# Designing a Minibinder for a Lactobacillus DUF3037 Protein

The binder covers a helical stretch of its target, a DUF3037 domain-containing protein from Lactobacillus, along with neighboring loops. This surface mixes hydrophobic side chains with acidic ones. The binder is a 63-residue chain that presents two helices and a trailing loop. All structures here are computed, so every effect on binding is a prediction, with no measurement behind it.

Target sequence: MQKVKIYYSVLQYVPSEIRQERLNVGIAFHVPNLQIAKFVYTNDINRLATFDKEWGEEFYAITMQALAEDISSKSTSQEDELLIVESDEYLKAKTEYLANEFQFRDVAILVSDKENIEADIARLAQVFL

Starting binder: MSIREEYKERLFRALSEVRENVERQRANGEDIEDIAEDSDEDVEKLLALAKELLRLPPDRPPR

Each candidate is built from the baseline, the best design up to that point, and compared with it. Changes are always made in the binder.

1. Changing leucine 54 to tryptophan, in the second helix, brings a large predicted loss. The leucine rests against the target's Thr63 and Leu67, whereas with tryptophan the binder cannot be placed reliably. The bulky double ring may not fit here.

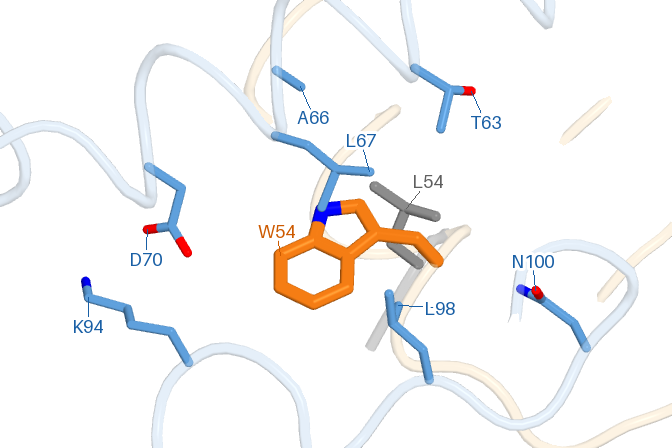
Leucine 54 to tryptophan near Thr63 and Leu67, with the old side chain gray, the new one orange and target residues blue. These views use one predicted model apiece and draw its polar contacts as dashes; a bond that most other predictions lack is treated as absent in the text.

2. Arginine 4 to tyrosine, in the first helix, is far superior by the score. Arginine lies against the target's Asn100 and forms a salt bridge with Glu101. Tyrosine lies against both and hydrogen-bonds to Glu101, so its ring plausibly adds contact surface while keeping a polar link. Elsewhere, binder Ala50 now meets the target's Ile62 and Thr63, and the backbone of binder Leu56 hydrogen-bonds to Asn100. This candidate becomes the baseline.

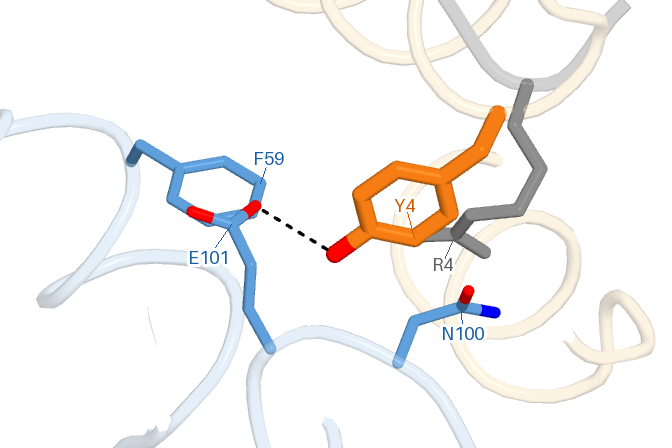
Arginine 4 to tyrosine, with the target's Phe59, Asn100 and Glu101.

3. Leucine 54 to valine, together with proline 57 to glutamine in the loop, gives a large predicted loss. Valine still reaches the target's Leu67, but glutamine trades proline's backbone hydrogen bond to Asn100 for contact with Tyr97. The binder shifts, and its Leu56 also lets go of Asn100. A shorter side chain at 54 or a more flexible loop could be responsible.

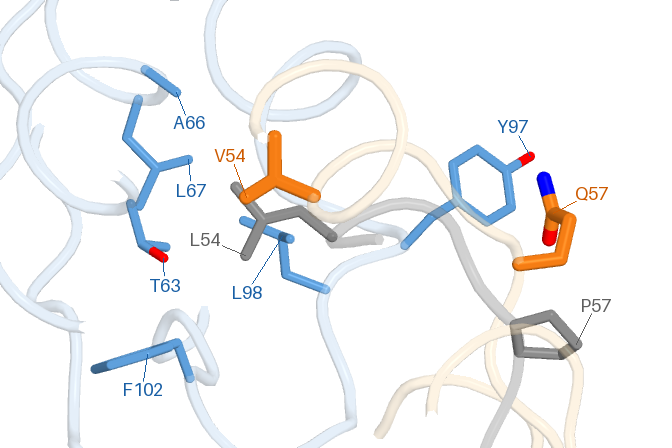
Leucine 54 to valine and proline 57 to glutamine, near the target's Leu67 and Tyr97.

4. With valine 43 to asparagine, in the second helix, the score is essentially unchanged. Valine has no consistent contact with the target, and asparagine only grazes its Ile62 and Gln65, which suggests a peripheral position. A new salt bridge from binder Arg63 to the target's Glu101 brings no evident benefit, and the baseline stays.

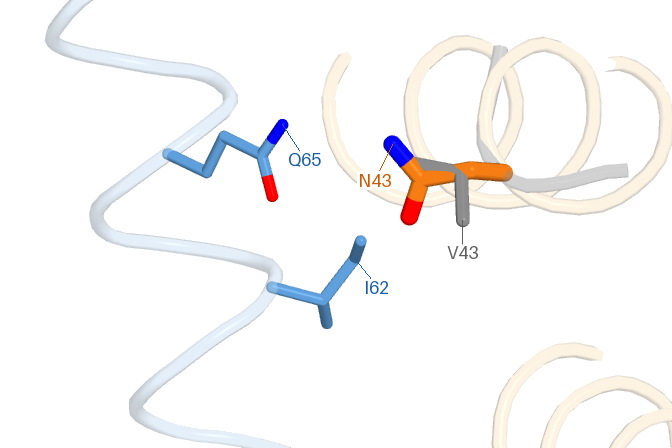
Valine 43 to asparagine, beside the target's Ile62 and Gln65.

5. Leucine 56 to phenylalanine, in the loop, is inferior by the score. Both residues hydrogen-bond to the target's Asn100 through the backbone, so the ring adds no contact. Meanwhile, binder Leu11 loses the target's Ile62, and binder Arg63 no longer rests against Glu54. The ring may disturb the fit indirectly.

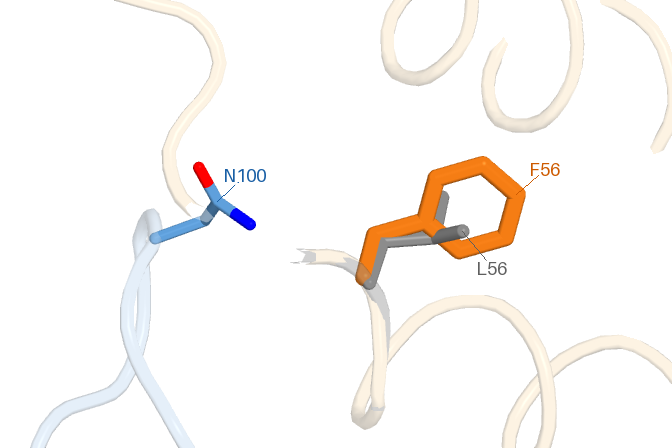
Leucine 56 to phenylalanine, with the target's Asn100.

6. Pairing leucine 46 to phenylalanine, in the second helix, with arginine 60 to leucine, in the loop, produces a large predicted loss. Position 46 keeps touching the target's Ile62. Arg60, however, has a salt bridge with Glu17, hydrogen bonds to the Val14 and Pro15 backbone, and contact with Asn100 and Glu101, and leucine keeps none of these. The binder's tail also leaves the target's Pro15 and Ile18. The cost could come from this release, the larger ring at 46, or both.

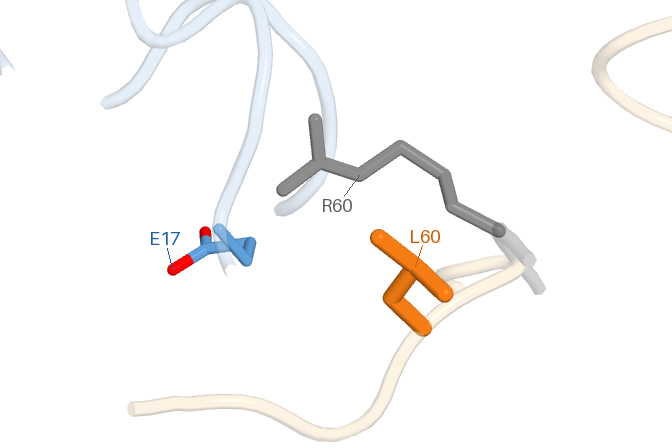
Arginine 60 to leucine near the target's Glu17, with the old binder laid onto the new pose.

7. A candidate carrying leucine 47 to valine and leucine 49 to glutamine, both in the second helix, shows a predicted gain. Valine covers the same target residues as leucine, Ile62, Gln65 and Ala66, while neither residue at 49 engages the target. Binder Leu11 even loses contact with Ile62, so the contacts do not explain the gain. Both changes enter the baseline.

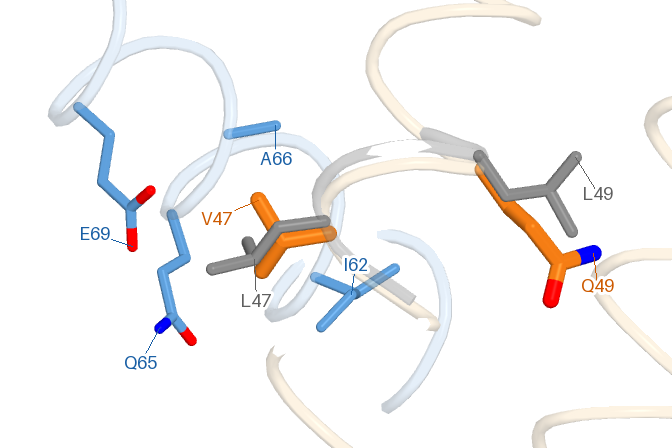
Leucine 47 to valine and leucine 49 to glutamine, with the target's Ile62, Gln65, Ala66 and Glu69.

8. Tyrosine 4 to serine with valine 47 to histidine is far inferior by the score. No dependable binding arrangement emerges. Serine removes the ring that lies against the target's Asn100 and Glu101, and histidine puts a larger, polar group where valine meets Ile62 and Ala66. Either could unseat the binder.

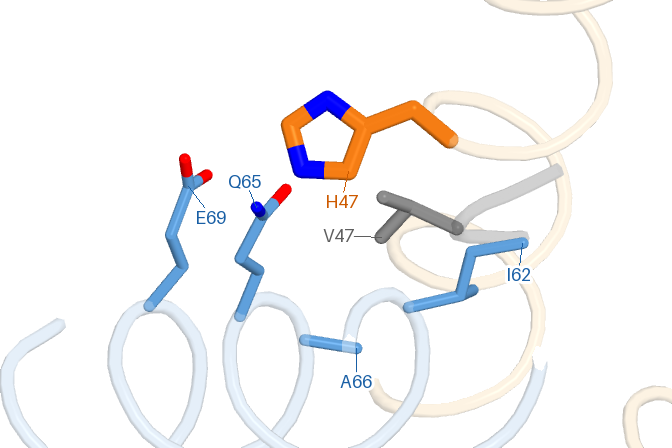
Valine 47 to histidine, near the target's Ile62, Gln65, Ala66 and Glu69.

9. Leucine 15 to tryptophan, in the first helix, combined with arginine 60 to tyrosine, yields a predicted loss. Leucine spans the target's Glu58 and Ile62, but tryptophan touches only Glu58. Tyr60 stays against Glu17, Asn100 and Glu101, with a hydrogen bond to Glu17 replacing the salt bridge, and loses the bond to Pro15. The missing hydrophobic contact at 15 is a plausible cause, though this pair cannot establish it.

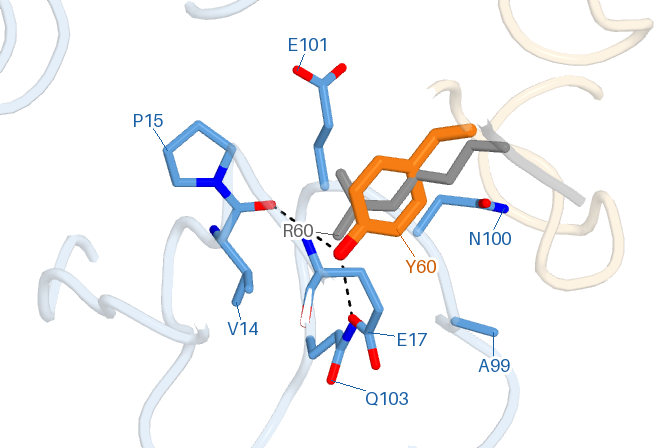
Arginine 60 to tyrosine, among the target's Val14, Pro15, Glu17, Asn100 and Glu101.

10. Leucine 56 to isoleucine with arginine 60 to tyrosine leaves the score about level. Isoleucine keeps the backbone hydrogen bond to the target's Asn100, but binder Pro57 and Asp59 lose theirs, and this time Tyr60 has no lasting hold on the target. Arg60's many contacts thus appear less essential than they look, which turns suspicion toward the accompanying changes in candidates 6 and 9. The baseline is retained.

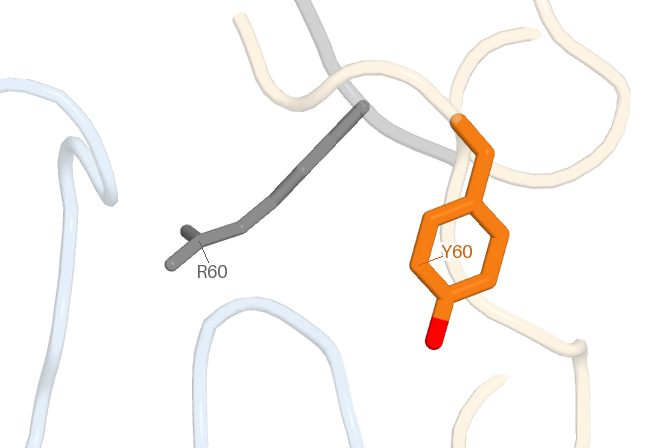
Arginine 60 to tyrosine, with the old binder laid onto the new pose and no target residue close enough to draw.

11. The single change leucine 15 to alanine gives a predicted loss. Alanine only brushes the target's Glu58 and no longer reaches Ile62. Binder Leu11 regains Ile62, but binder Val47 loses it and binder Phe12 leaves the target's Phe59. A methyl group seems too small to fill this space.

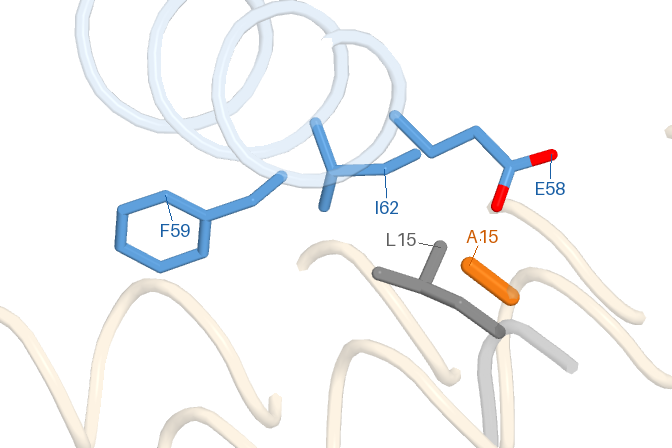
Leucine 15 to alanine, with the target's Glu58, Phe59 and Ile62.

12. Valine 47 to isoleucine plus leucine 54 to valine is far inferior by the score. Isoleucine keeps valine's contacts and adds the target's Glu69. Val54 touches Leu98 in place of Leu67, and binder Ala50 loses the target's Thr63. Both candidates with Val54 fare poorly, which suggests that leucine's shape matters here, although each carries another change.

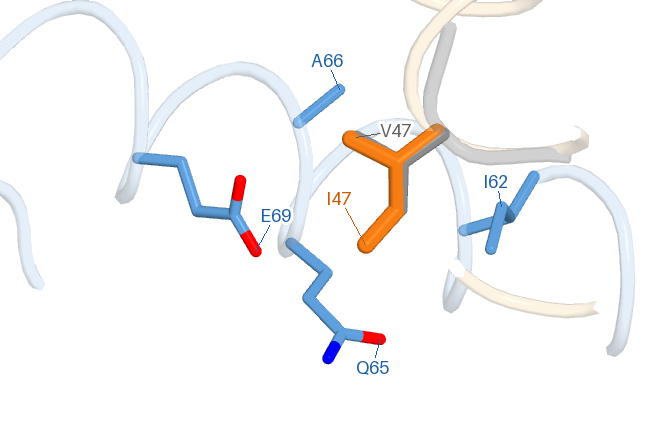
Valine 47 to isoleucine, with the target's Ile62, Gln65, Ala66 and Glu69.

13. Phenylalanine 12 to glutamine, in the first helix, delivers a predicted gain. Glutamine lies against the target's Phe59 just as the ring does, and binder Arg19 now rests against the target's Glu58. Perhaps this spot is partly exposed, suiting a side chain whose carbons touch Phe59 while its amide faces water. The change joins the baseline.

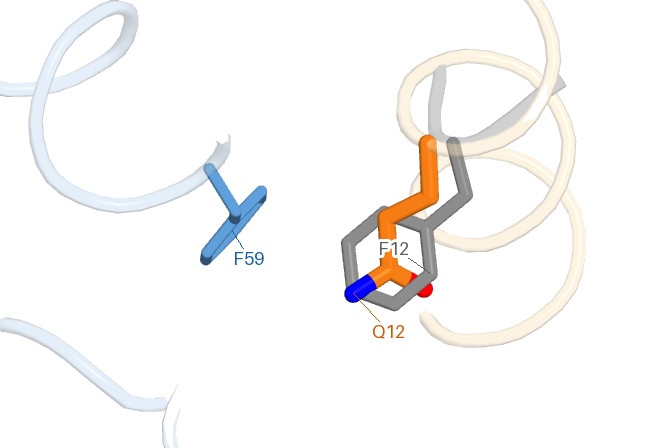
Phenylalanine 12 to glutamine, beside the target's Phe59.

14. Aspartate 59 to threonine, in the loop, makes no appreciable difference to the score. Threonine keeps the backbone hydrogen bond to the target's Asn100 and adds one through its side chain. However, binder Arg60 loses Asn100 and binder Pro62 leaves the target's Ile18, so the effects may cancel. The change is not kept.

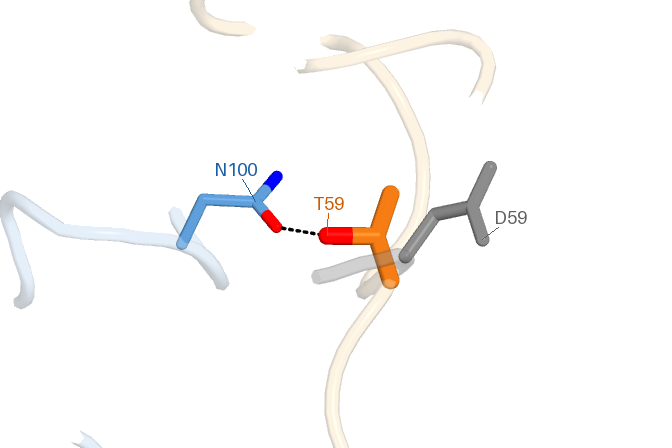
Aspartate 59 to threonine, with the target's Asn100.

15. Leucine 56 to isoleucine, now on its own, roughly ties with the baseline and is not adopted. Its backbone hydrogen bond to the target's Asn100 survives. Those from binder Pro57 and Asp59 disappear, as does the bond from binder Arg60 to the target's Val14. These individual loop bonds seem to carry little weight.

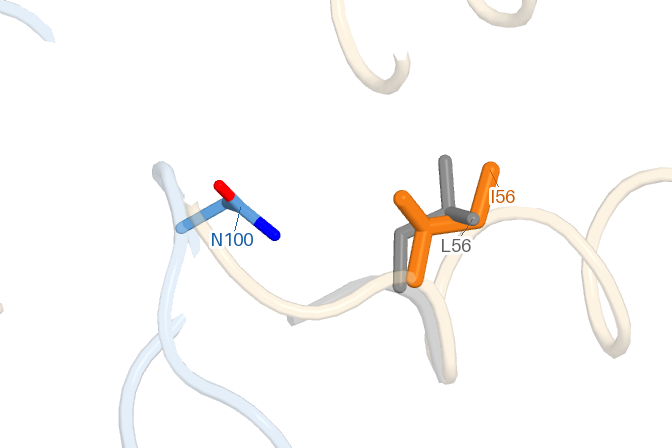
Leucine 56 to isoleucine, with the target's Asn100.

16. A predicted loss follows from leucine 11 to phenylalanine, in the first helix. Both side chains touch the target's Phe59 and Ile62. With the ring present, binder Leu54 gains the target's Thr63, but binder Leu46 and Ala50 lose Ile62, and binder Pro57 loses its bond to Asn100. The extra bulk may keep the second helix from settling around Ile62.

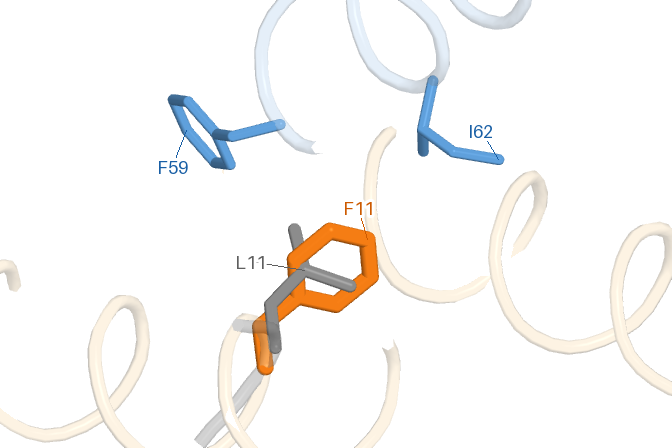
Leucine 11 to phenylalanine, with the target's Phe59 and Ile62.

17. For leucine 15 to isoleucine, the score holds about steady. Isoleucine preserves contact with the target's Glu58 and Ile62, although binder Val47 slips off Ile62. Set beside alanine and tryptophan, this suggests that a medium-sized aliphatic side chain suits the position, with either branching pattern. The baseline stands.

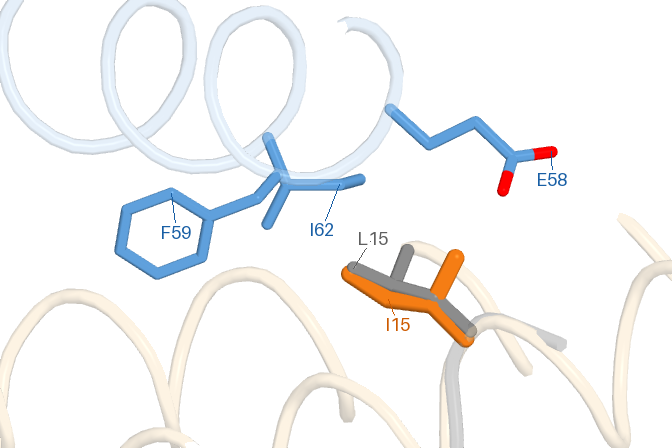
Leucine 15 to isoleucine, with the target's Glu58, Phe59 and Ile62.

The best design overall is candidate 13, which carries arginine 4 to tyrosine, phenylalanine 12 to glutamine, leucine 47 to valine and leucine 49 to glutamine. It is far superior to the start by the score, and its interface is predicted with confidence.

Final binder: MSIYEEYKERLQRALSEVRENVERQRANGEDIEDIAEDSDEDVEKLVAQAKELLRLPPDRPPR

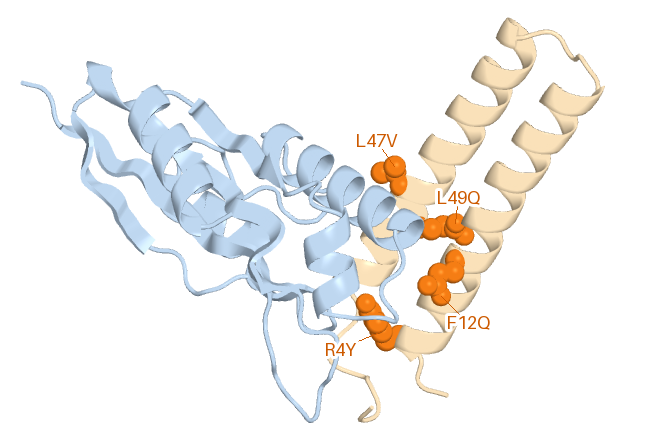
The final complex, with the target pale blue, the binder pale orange and side chains that differ from the start as orange spheres.

The predictions favor compact aliphatic side chains over the target's Phe59, Ile62, Ala66 and Leu67: binder Leu11, leucine or isoleucine at 15, Leu46, Val47, Ala50, Leu53 and Leu54. They favor tyrosine at 4, offering a ring and a hydroxyl to the target's Asn100 and Glu101, and glutamine over phenylalanine at 12.

Around this core, binder Lys8, Arg19, Lys51 and Arg55 form modelled salt bridges with the target's Glu101, Glu58, Glu69 and Asp70, respectively, though none is tested by a change. The binder's loop meets Asn100 mainly through its backbone and tolerates some rearrangement.

The predictions argue against phenylalanine at binder positions 11 and 56, alanine at 15 and tryptophan at 54. With less certainty, because they appear only in pairs, the same goes for valine at 54, tryptophan at 15 and phenylalanine at 46. On this surface, a well-fitting side chain appears to count for more than a larger one.